# Side-chain replacements in a nanobody against UPF0250 protein Kkor_0335

The starting design is a 122-residue nanobody that meets UPF0250 protein Kkor_0335, from Kangiellaceae, mainly through CDR2 and CDR3. All structures and binding outcomes here are computed, and none has been tested experimentally.

Target sequence: MTQNYDRDELWQFPCEICFKVMAVNRDGIDMEVAEVVNRHAPNDYSPASKLSRDGNYVSLSFMVVVETKEQVDAMYREVFTVEGVKMTL

Starting design: EVQLLESGGGEVQPGGSLRLSCAASGFTSDYYVSSWYRQAPGKQREWVSTINFVGDTFYAESVKGRFTISRDNAKNTLYLQMSSLRAEDTAVYYCAKQYIGSSLEADEVDSWGQGTLVTVKP

In silico complex, binder last:
Amino acid sequence: MTQNYDRDELWQFPCEICFKVMAVNRDGIDMEVAEVVNRHAPNDYSPASKLSRDGNYVSLSFMVVVETKEQVDAMYREVFTVEGVKMTL
Amino acid sequence: EVQLLESGGGEVQPGGSLRLSCAASGFTSDYYVSSWYRQAPGKQREWVSTINFVGDTFYAESVKGRFTISRDNAKNTLYLQMSSLRAEDTAVYYCAKQYIGSSLEADEVDSWGQGTLVTVKP
């Protein structure tokens, strides 16, 4: 991980990032988010999931090897096309 | 180990503004300072705002449109610009050290700064 993602000249690829998504806890949310991840960083990534204390939200974490800033930007942007996604980290 | 120091708190009138800063030192590649939390007396510490790895910003509903999170990565400093302050914003404000992949639950924050008190006079 670079110390400053916003400064492209410091970004060294390939690198591994932890892509984390907070979303409503609904059937299929994990598979739908994984589809976005795997489309942009082609592989068979599956998330580690953790429910919120009240069970209404799920945190989905992927350890993803990315090869370009464009993959990262696209993944962060396009995950919001999945209904129920609320936040990314 | 990342060490966190919040500053910029104080007393203001309703409608006033403050800018909070969080200086981080000892940063490693496994951490970034990304979030502000606050705690009013007798209440649970609550999430206020986050700036994520790619620079997207997120806010608790109660502060949207009034608070702005930003960062200066060259200085390892996180900011919270607070405007249109209200009595209910009175709290100790904390920045949070996060692992990449941490949740926003307060019990998953690895360490906190000492906090900076914001008092909005009634």

Numbering runs sequentially along each chain, without an antibody scheme. In CDR2, F53, V54 and F58 cover a largely hydrophobic surface that includes target W11, Y76, F80 and M87, while binder N52 hydrogen-bonds to target T88. CDR3 lies against the target's strands at C18, K20, K50 and L89. From the framework, W47 touches target M87, and R71 and N73 reach the target's N-terminal segment.

Each design is compared with its parent, the best design up to that point.

## 1. E105W

E105, in CDR3, only grazes target S52 and R53. In simulations of the complex, the E105W variant is predicted to bind more favorably than the parent, and it is carried forward.

The tryptophan rests against target M22, S52, Y57, V58 and S59, and binder T50 gains contact with target M87, although binder N52 loses its hydrogen bond to the target T88 backbone. The benefit may come from burying the indole, from removing a poorly placed negative charge, or both.

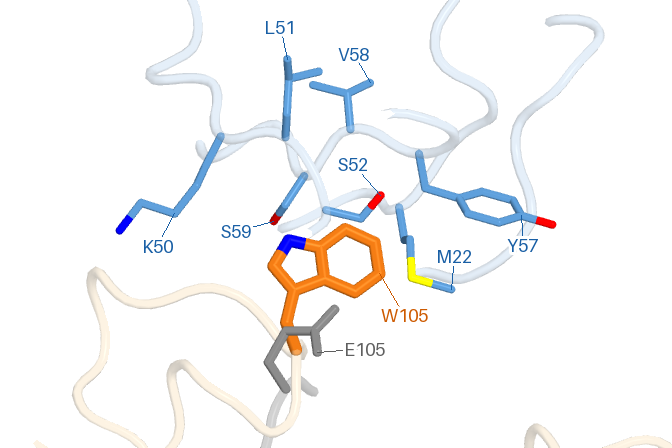
E105W is shown with the old side chain in gray, the new one in orange, and target residues including M22, S52, Y57 and S59 in blue. Each close-up shows one of several predicted models, with close polar atoms joined by dashes; the discussion ignores those that don't recur across predictions.

## 2. F53V

F53, in CDR2, contacts target Q3, Y5, W11, I17, V72 and Y76. Relative to the parent, predicted binding improves with F53V, and the replacement is kept.

Valine retains only target W11 and Y76. The nanobody resettles, its N52 regains the bond to the target T88 backbone, and its I100 pairs backbone to backbone with target C18. The smaller side chain probably allows a better fit against the target's strands.

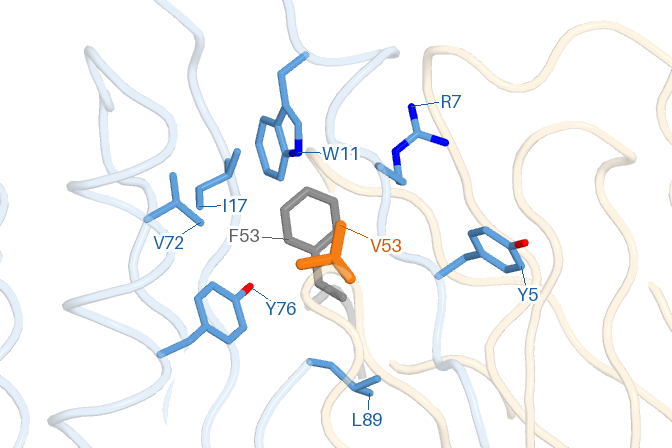
F53V is shown among target residues including W11, I17, V72 and Y76.

## 3. S34M

S34, in CDR1, makes marginal contact with target L89. If S34M were made, binding would be expected to suffer, so the parent remains E105W+F53V.

Methionine finds no stable partner on the target. The binder moves, and its I100 loses both contact with target I17 and the backbone bond to target C18. The added bulk may act indirectly, by disturbing how the loops sit.

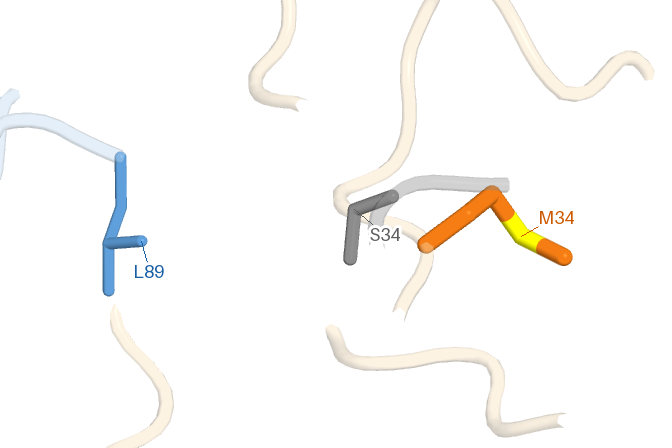
S34M is shown beside target L89.

## 4. W105D

In the parent, W105 lies against target K20, V21, M22, S59 and L89. W105D amounts to a large downgrade in predicted binding and is dropped.

Aspartate forms a salt bridge with target K50, but the ring's packing disappears and the repositioned binder loses the backbone bond from I100 to target C18. Glutamate also does worse than tryptophan here, which suggests that an acid costs more at this position than an ion pair returns.

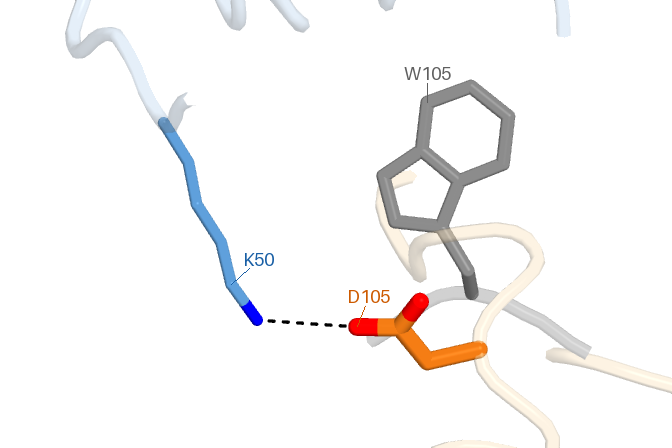
W105D is shown with target K50, the old binder overlaid on the new pose.

## 5. Q98R

Q98, near the start of CDR3, touches target K20 and L89. Against the target, Q98R makes for a better predicted binder, and E105W+F53V+Q98R becomes the parent.

Arginine lies alongside target K20 despite their like charges. As the binder adjusts, its Y31 gains contact with target L10 and W11 and a hydrogen bond to the target Q12 backbone. The arginine's own contacts do not explain the gain, which may come from an orientation that brings CDR1 into the interface.

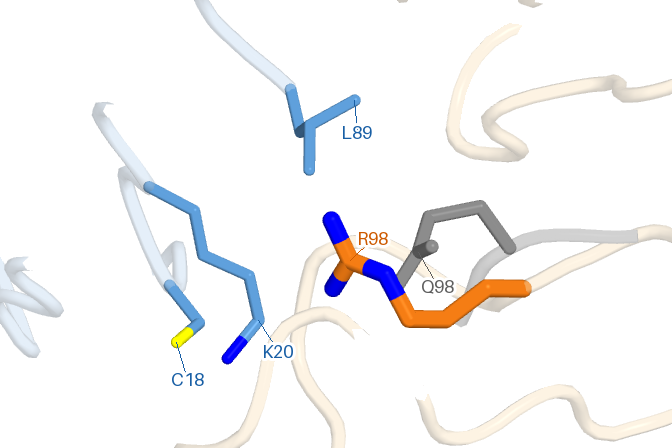
Q98R is shown with target C18, K20 and L89.

## 6. R98L

Binder R98 sits against target K20, placing positive charges close together. With R98L, the binder is expected to hold the target much less avidly, and arginine stays.

Leucine makes no lasting target contact, and in the altered pose binder Y31 lets go of target L10, W11 and Q12. Any relief of charge repulsion seems to be outweighed by the loss of these CDR1 contacts.

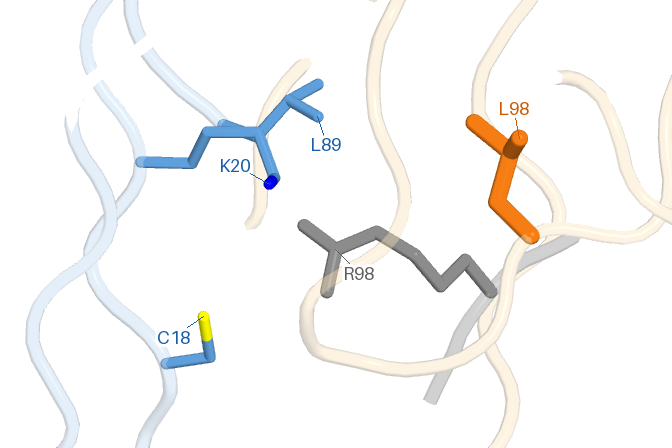
R98L is shown with target C18, K20 and L89.

## 7. W105G

W105 now contacts target S49 and K50, and its backbone hydrogen-bonds to target K20. In simulations, the W105G variant is predicted to bind about as favorably as the parent, which is retained.

Glycine only brushes target K20. The indole therefore appears dispensable in this parent, and the earlier gain from E105W may owe much to removing the acid, although the pose has changed since then.

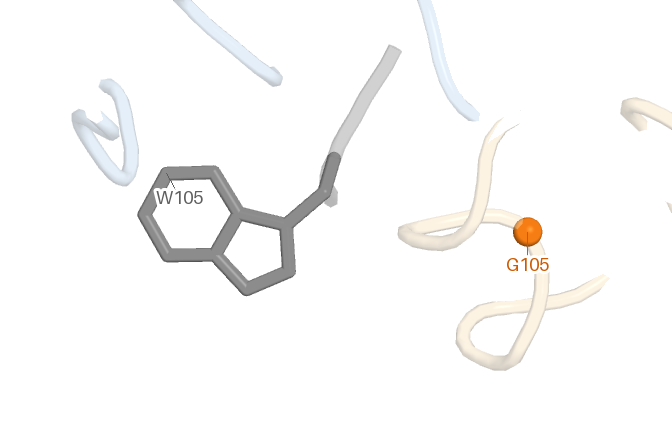
W105G is shown with the old binder overlaid on the new pose and no target residue near enough to draw.

## 8. V53Y

Binder V53 nestles against target W11 and Y76. Relative to the parent, modelled binding deteriorates sharply with V53Y, so valine is kept.

Tyrosine preserves those contacts, adds target V72 and hydrogen-bonds to target K69. However, binder T50 and N52 come away from target L89, and binder Y31 loses its bond to target Q12. As with phenylalanine, an aromatic ring here seems to gain local contact at the expense of the wider fit.

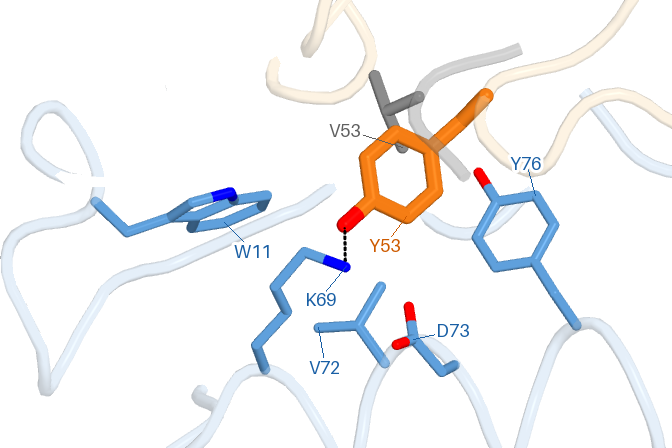
V53Y is shown with target W11, K69, V72, D73 and Y76.

## 9. D56N

D56, in CDR2, lies at the fringe of target Y76, F80 and T88. Making D56N would be expected to weaken binding, and the parent stands.

Asparagine is just as peripheral, while binder F58 loses contact with target T88. The replacement removes a charge with little change in shape, and the contacts offer no clear reason why that matters.

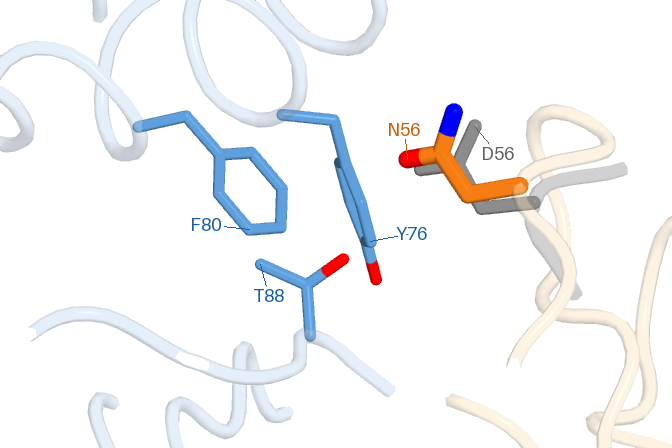
D56N is shown with target Y76, F80 and T88.

## 10. R98I

The parent's R98 leans on target K20. R98I is a major downgrade in computed binding and is not adopted.

Isoleucine scarcely reaches target L89. The binder repositions, gaining a hydrogen bond from framework Q44 to target R53 but losing the hold of its Y31 on target L10, W11 and Q12. Like leucine, this branched hydrophobic residue appears unable to support the orientation seen with arginine.

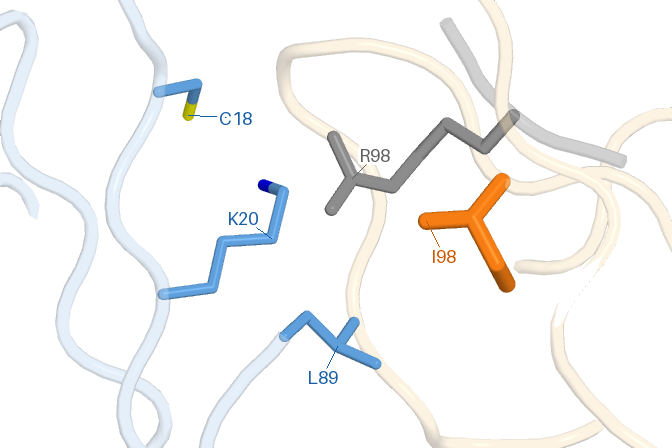
R98I is shown with target C18, K20 and L89.

## 11. V54L

V54, in CDR2, touches Y76 on a target helix. V54L makes for a worse predicted binder and is set aside.

Leucine reaches target V72 as well as Y76, and binder E108 gains a salt bridge with target K50. These additions do not account for the decline, though a longer side chain may fit less comfortably against the helix.

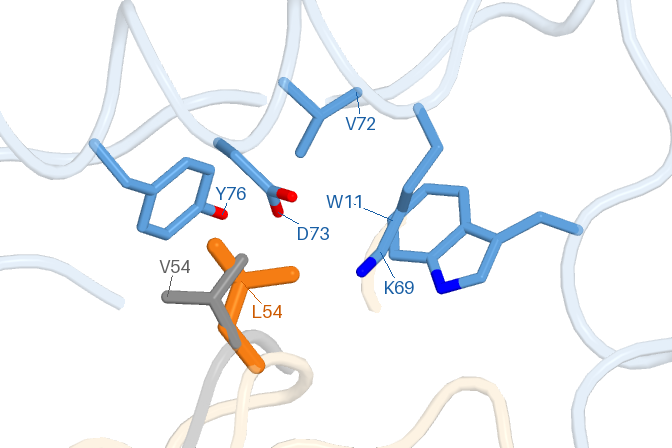
V54L is shown with target residues including V72, D73 and Y76.

## 12. T50N

T50, in CDR2, rests on target L89. With T50N, the binder is predicted to bind far less avidly, so threonine remains.

Asparagine only skims target M87, T88 and L89. Binder R98 gains a hydrogen bond to the target L89 backbone, but binder N52 loses its contact with that leucine and its bond to the target T88 backbone. Threonine's methyl group probably suits this nonpolar spot better than an amide and helps keep CDR2 seated.

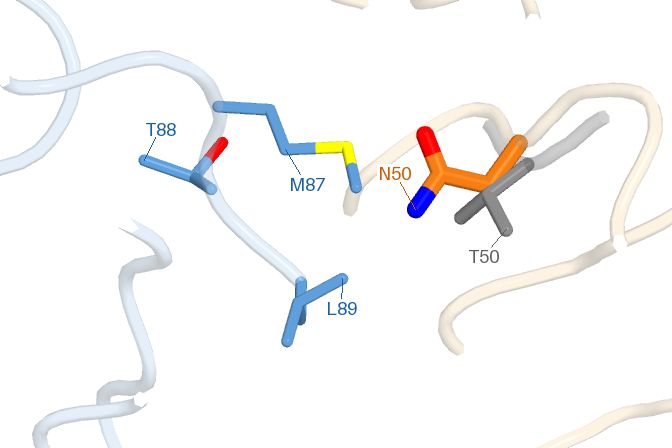
T50N is shown with target M87, T88 and L89.

## 13. F58S

F58, in CDR2, spans target F80, M87 and T88. In the simulated complex, the F58S variant is predicted to bind much less favorably than the parent and is discarded.

Serine keeps only target M87, and binder N52 loses its bond to the target T88 backbone. A small polar residue probably cannot cover the hydrophobic patch between helix and strand, and a new bond from binder R98 to the target C18 backbone does not compensate.

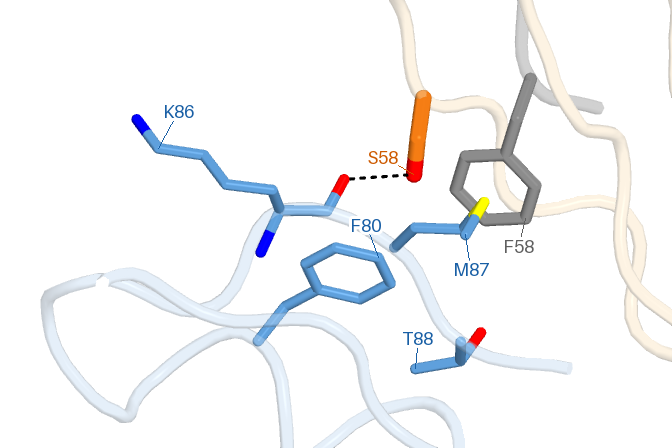
F58S is shown with target F80, K86, M87 and T88.

## 14. R98E

R98E reverses the charge of the binder residue next to target K20. Relative to the parent, predicted binding deteriorates greatly, and the replacement is rejected.

Glutamate forms no salt bridge with that lysine. It makes only glancing contact with target L89, and the nanobody docks in a different arrangement. Simple charge matching thus seems a poor guide at this position.

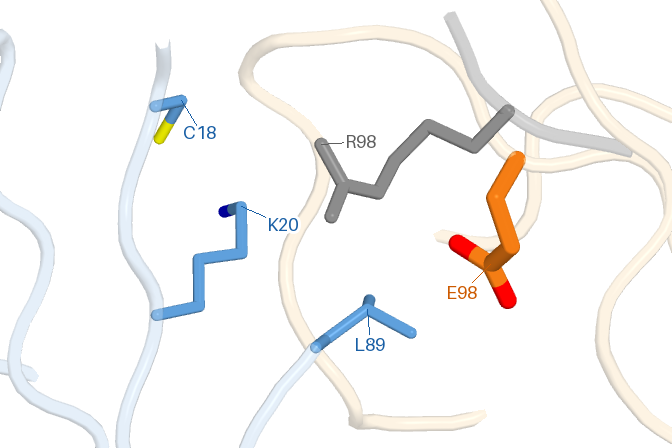
R98E is shown with target C18, K20 and L89.

## 15. R98S

R98S puts a small polar residue in place of the arginine that abuts target K20. If it were made, predicted binding would be severely compromised, so the parent is unchanged.

Serine has no persistent target contact. CDR3 picks up target M22, S52 and S59 as the binder moves, but binder Y31 loses target L10 and Q12. Arginine's length and charge together may be what sustains the parent's orientation.

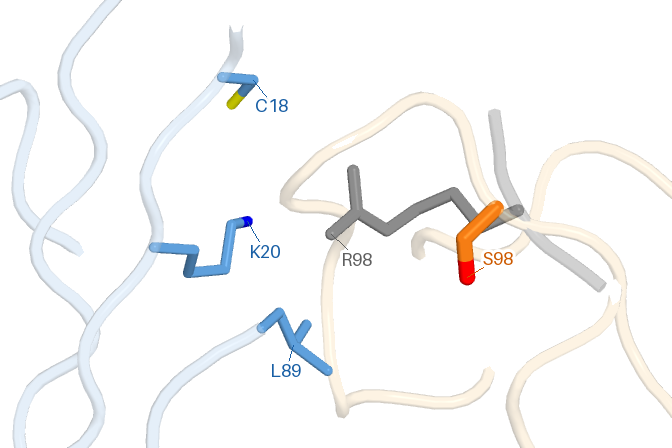
R98S is shown with target C18, K20 and L89.

## 16. V54I

V54I adds a carbon to the binder side chain that contacts target Y76. It is a downgrade in modelled binding and is not carried forward.

Isoleucine touches target D73, Y76 and R77, while binder F58 slips off target T88. Together with the leucine result, this suggests that extra bulk is unhelpful here even when it reaches more of the helix.

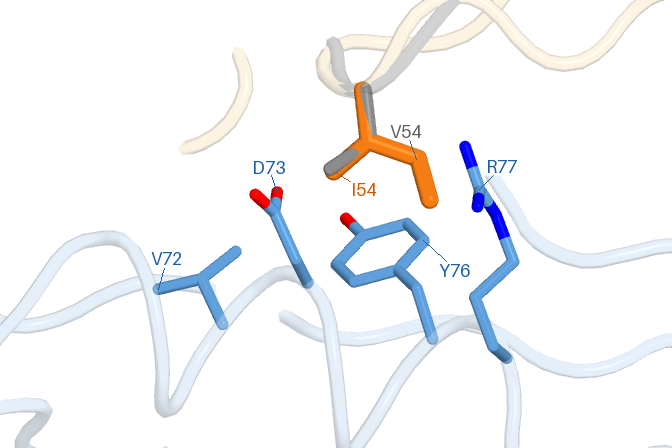
V54I is shown with target V72, D73, Y76 and R77.

## The final design and the target's preferences

The best design overall is E105W+F53V+Q98R. It is predicted to bind far better than the starting design, and its interface is modelled with confidence.

Final sequence: EVQLLESGGGEVQPGGSLRLSCAASGFTSDYYVSSWYRQAPGKQREWVSTINVVGDTFYAESVKGRFTISRDNAKNTLYLQMSSLRAEDTAVYYCAKRYIGSSLWADEVDSWGQGTLVTVKP

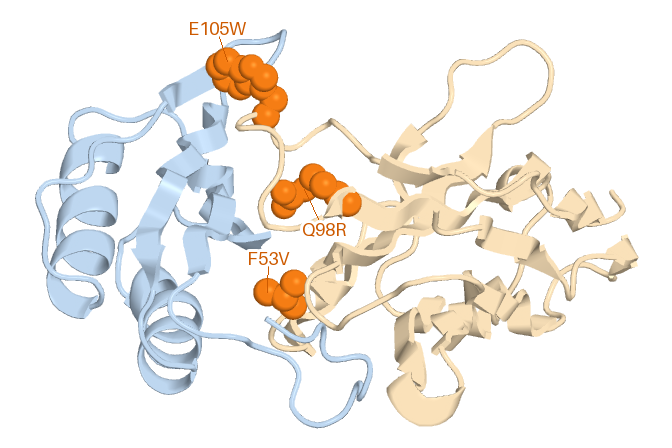
The whole final complex is shown with the target in pale blue, the binder in pale orange, and the side chains that differ from the start as orange spheres.

The predictions favor a CDR2 closely fitted to the target's helix and C-terminal strand. That means an aromatic F58 over target F80 and M87, T50 against target L89, N52 hydrogen-bonded to target T88, and compact valines at 53 and 54 against target Y76.

In CDR3 they favor arginine at 98, which accompanies the engagement of binder Y31 with the target's L10 to Q12 loop. CDR3 also contributes backbone hydrogen bonds, from I100 to target C18 and from residues 103 to 105 to target K20, and a salt bridge from D107 to target K50. Binder position 105 accepts either tryptophan or glycine.

The predictions argue against an acid at binder position 105, aromatic rings at 53, added bulk at 34 or 54, asparagine at 50 or 56, serine at 58, and every tested substitute for R98. On this target, they favor side chains that preserve the seating of the whole nanobody over those that simply touch more residues.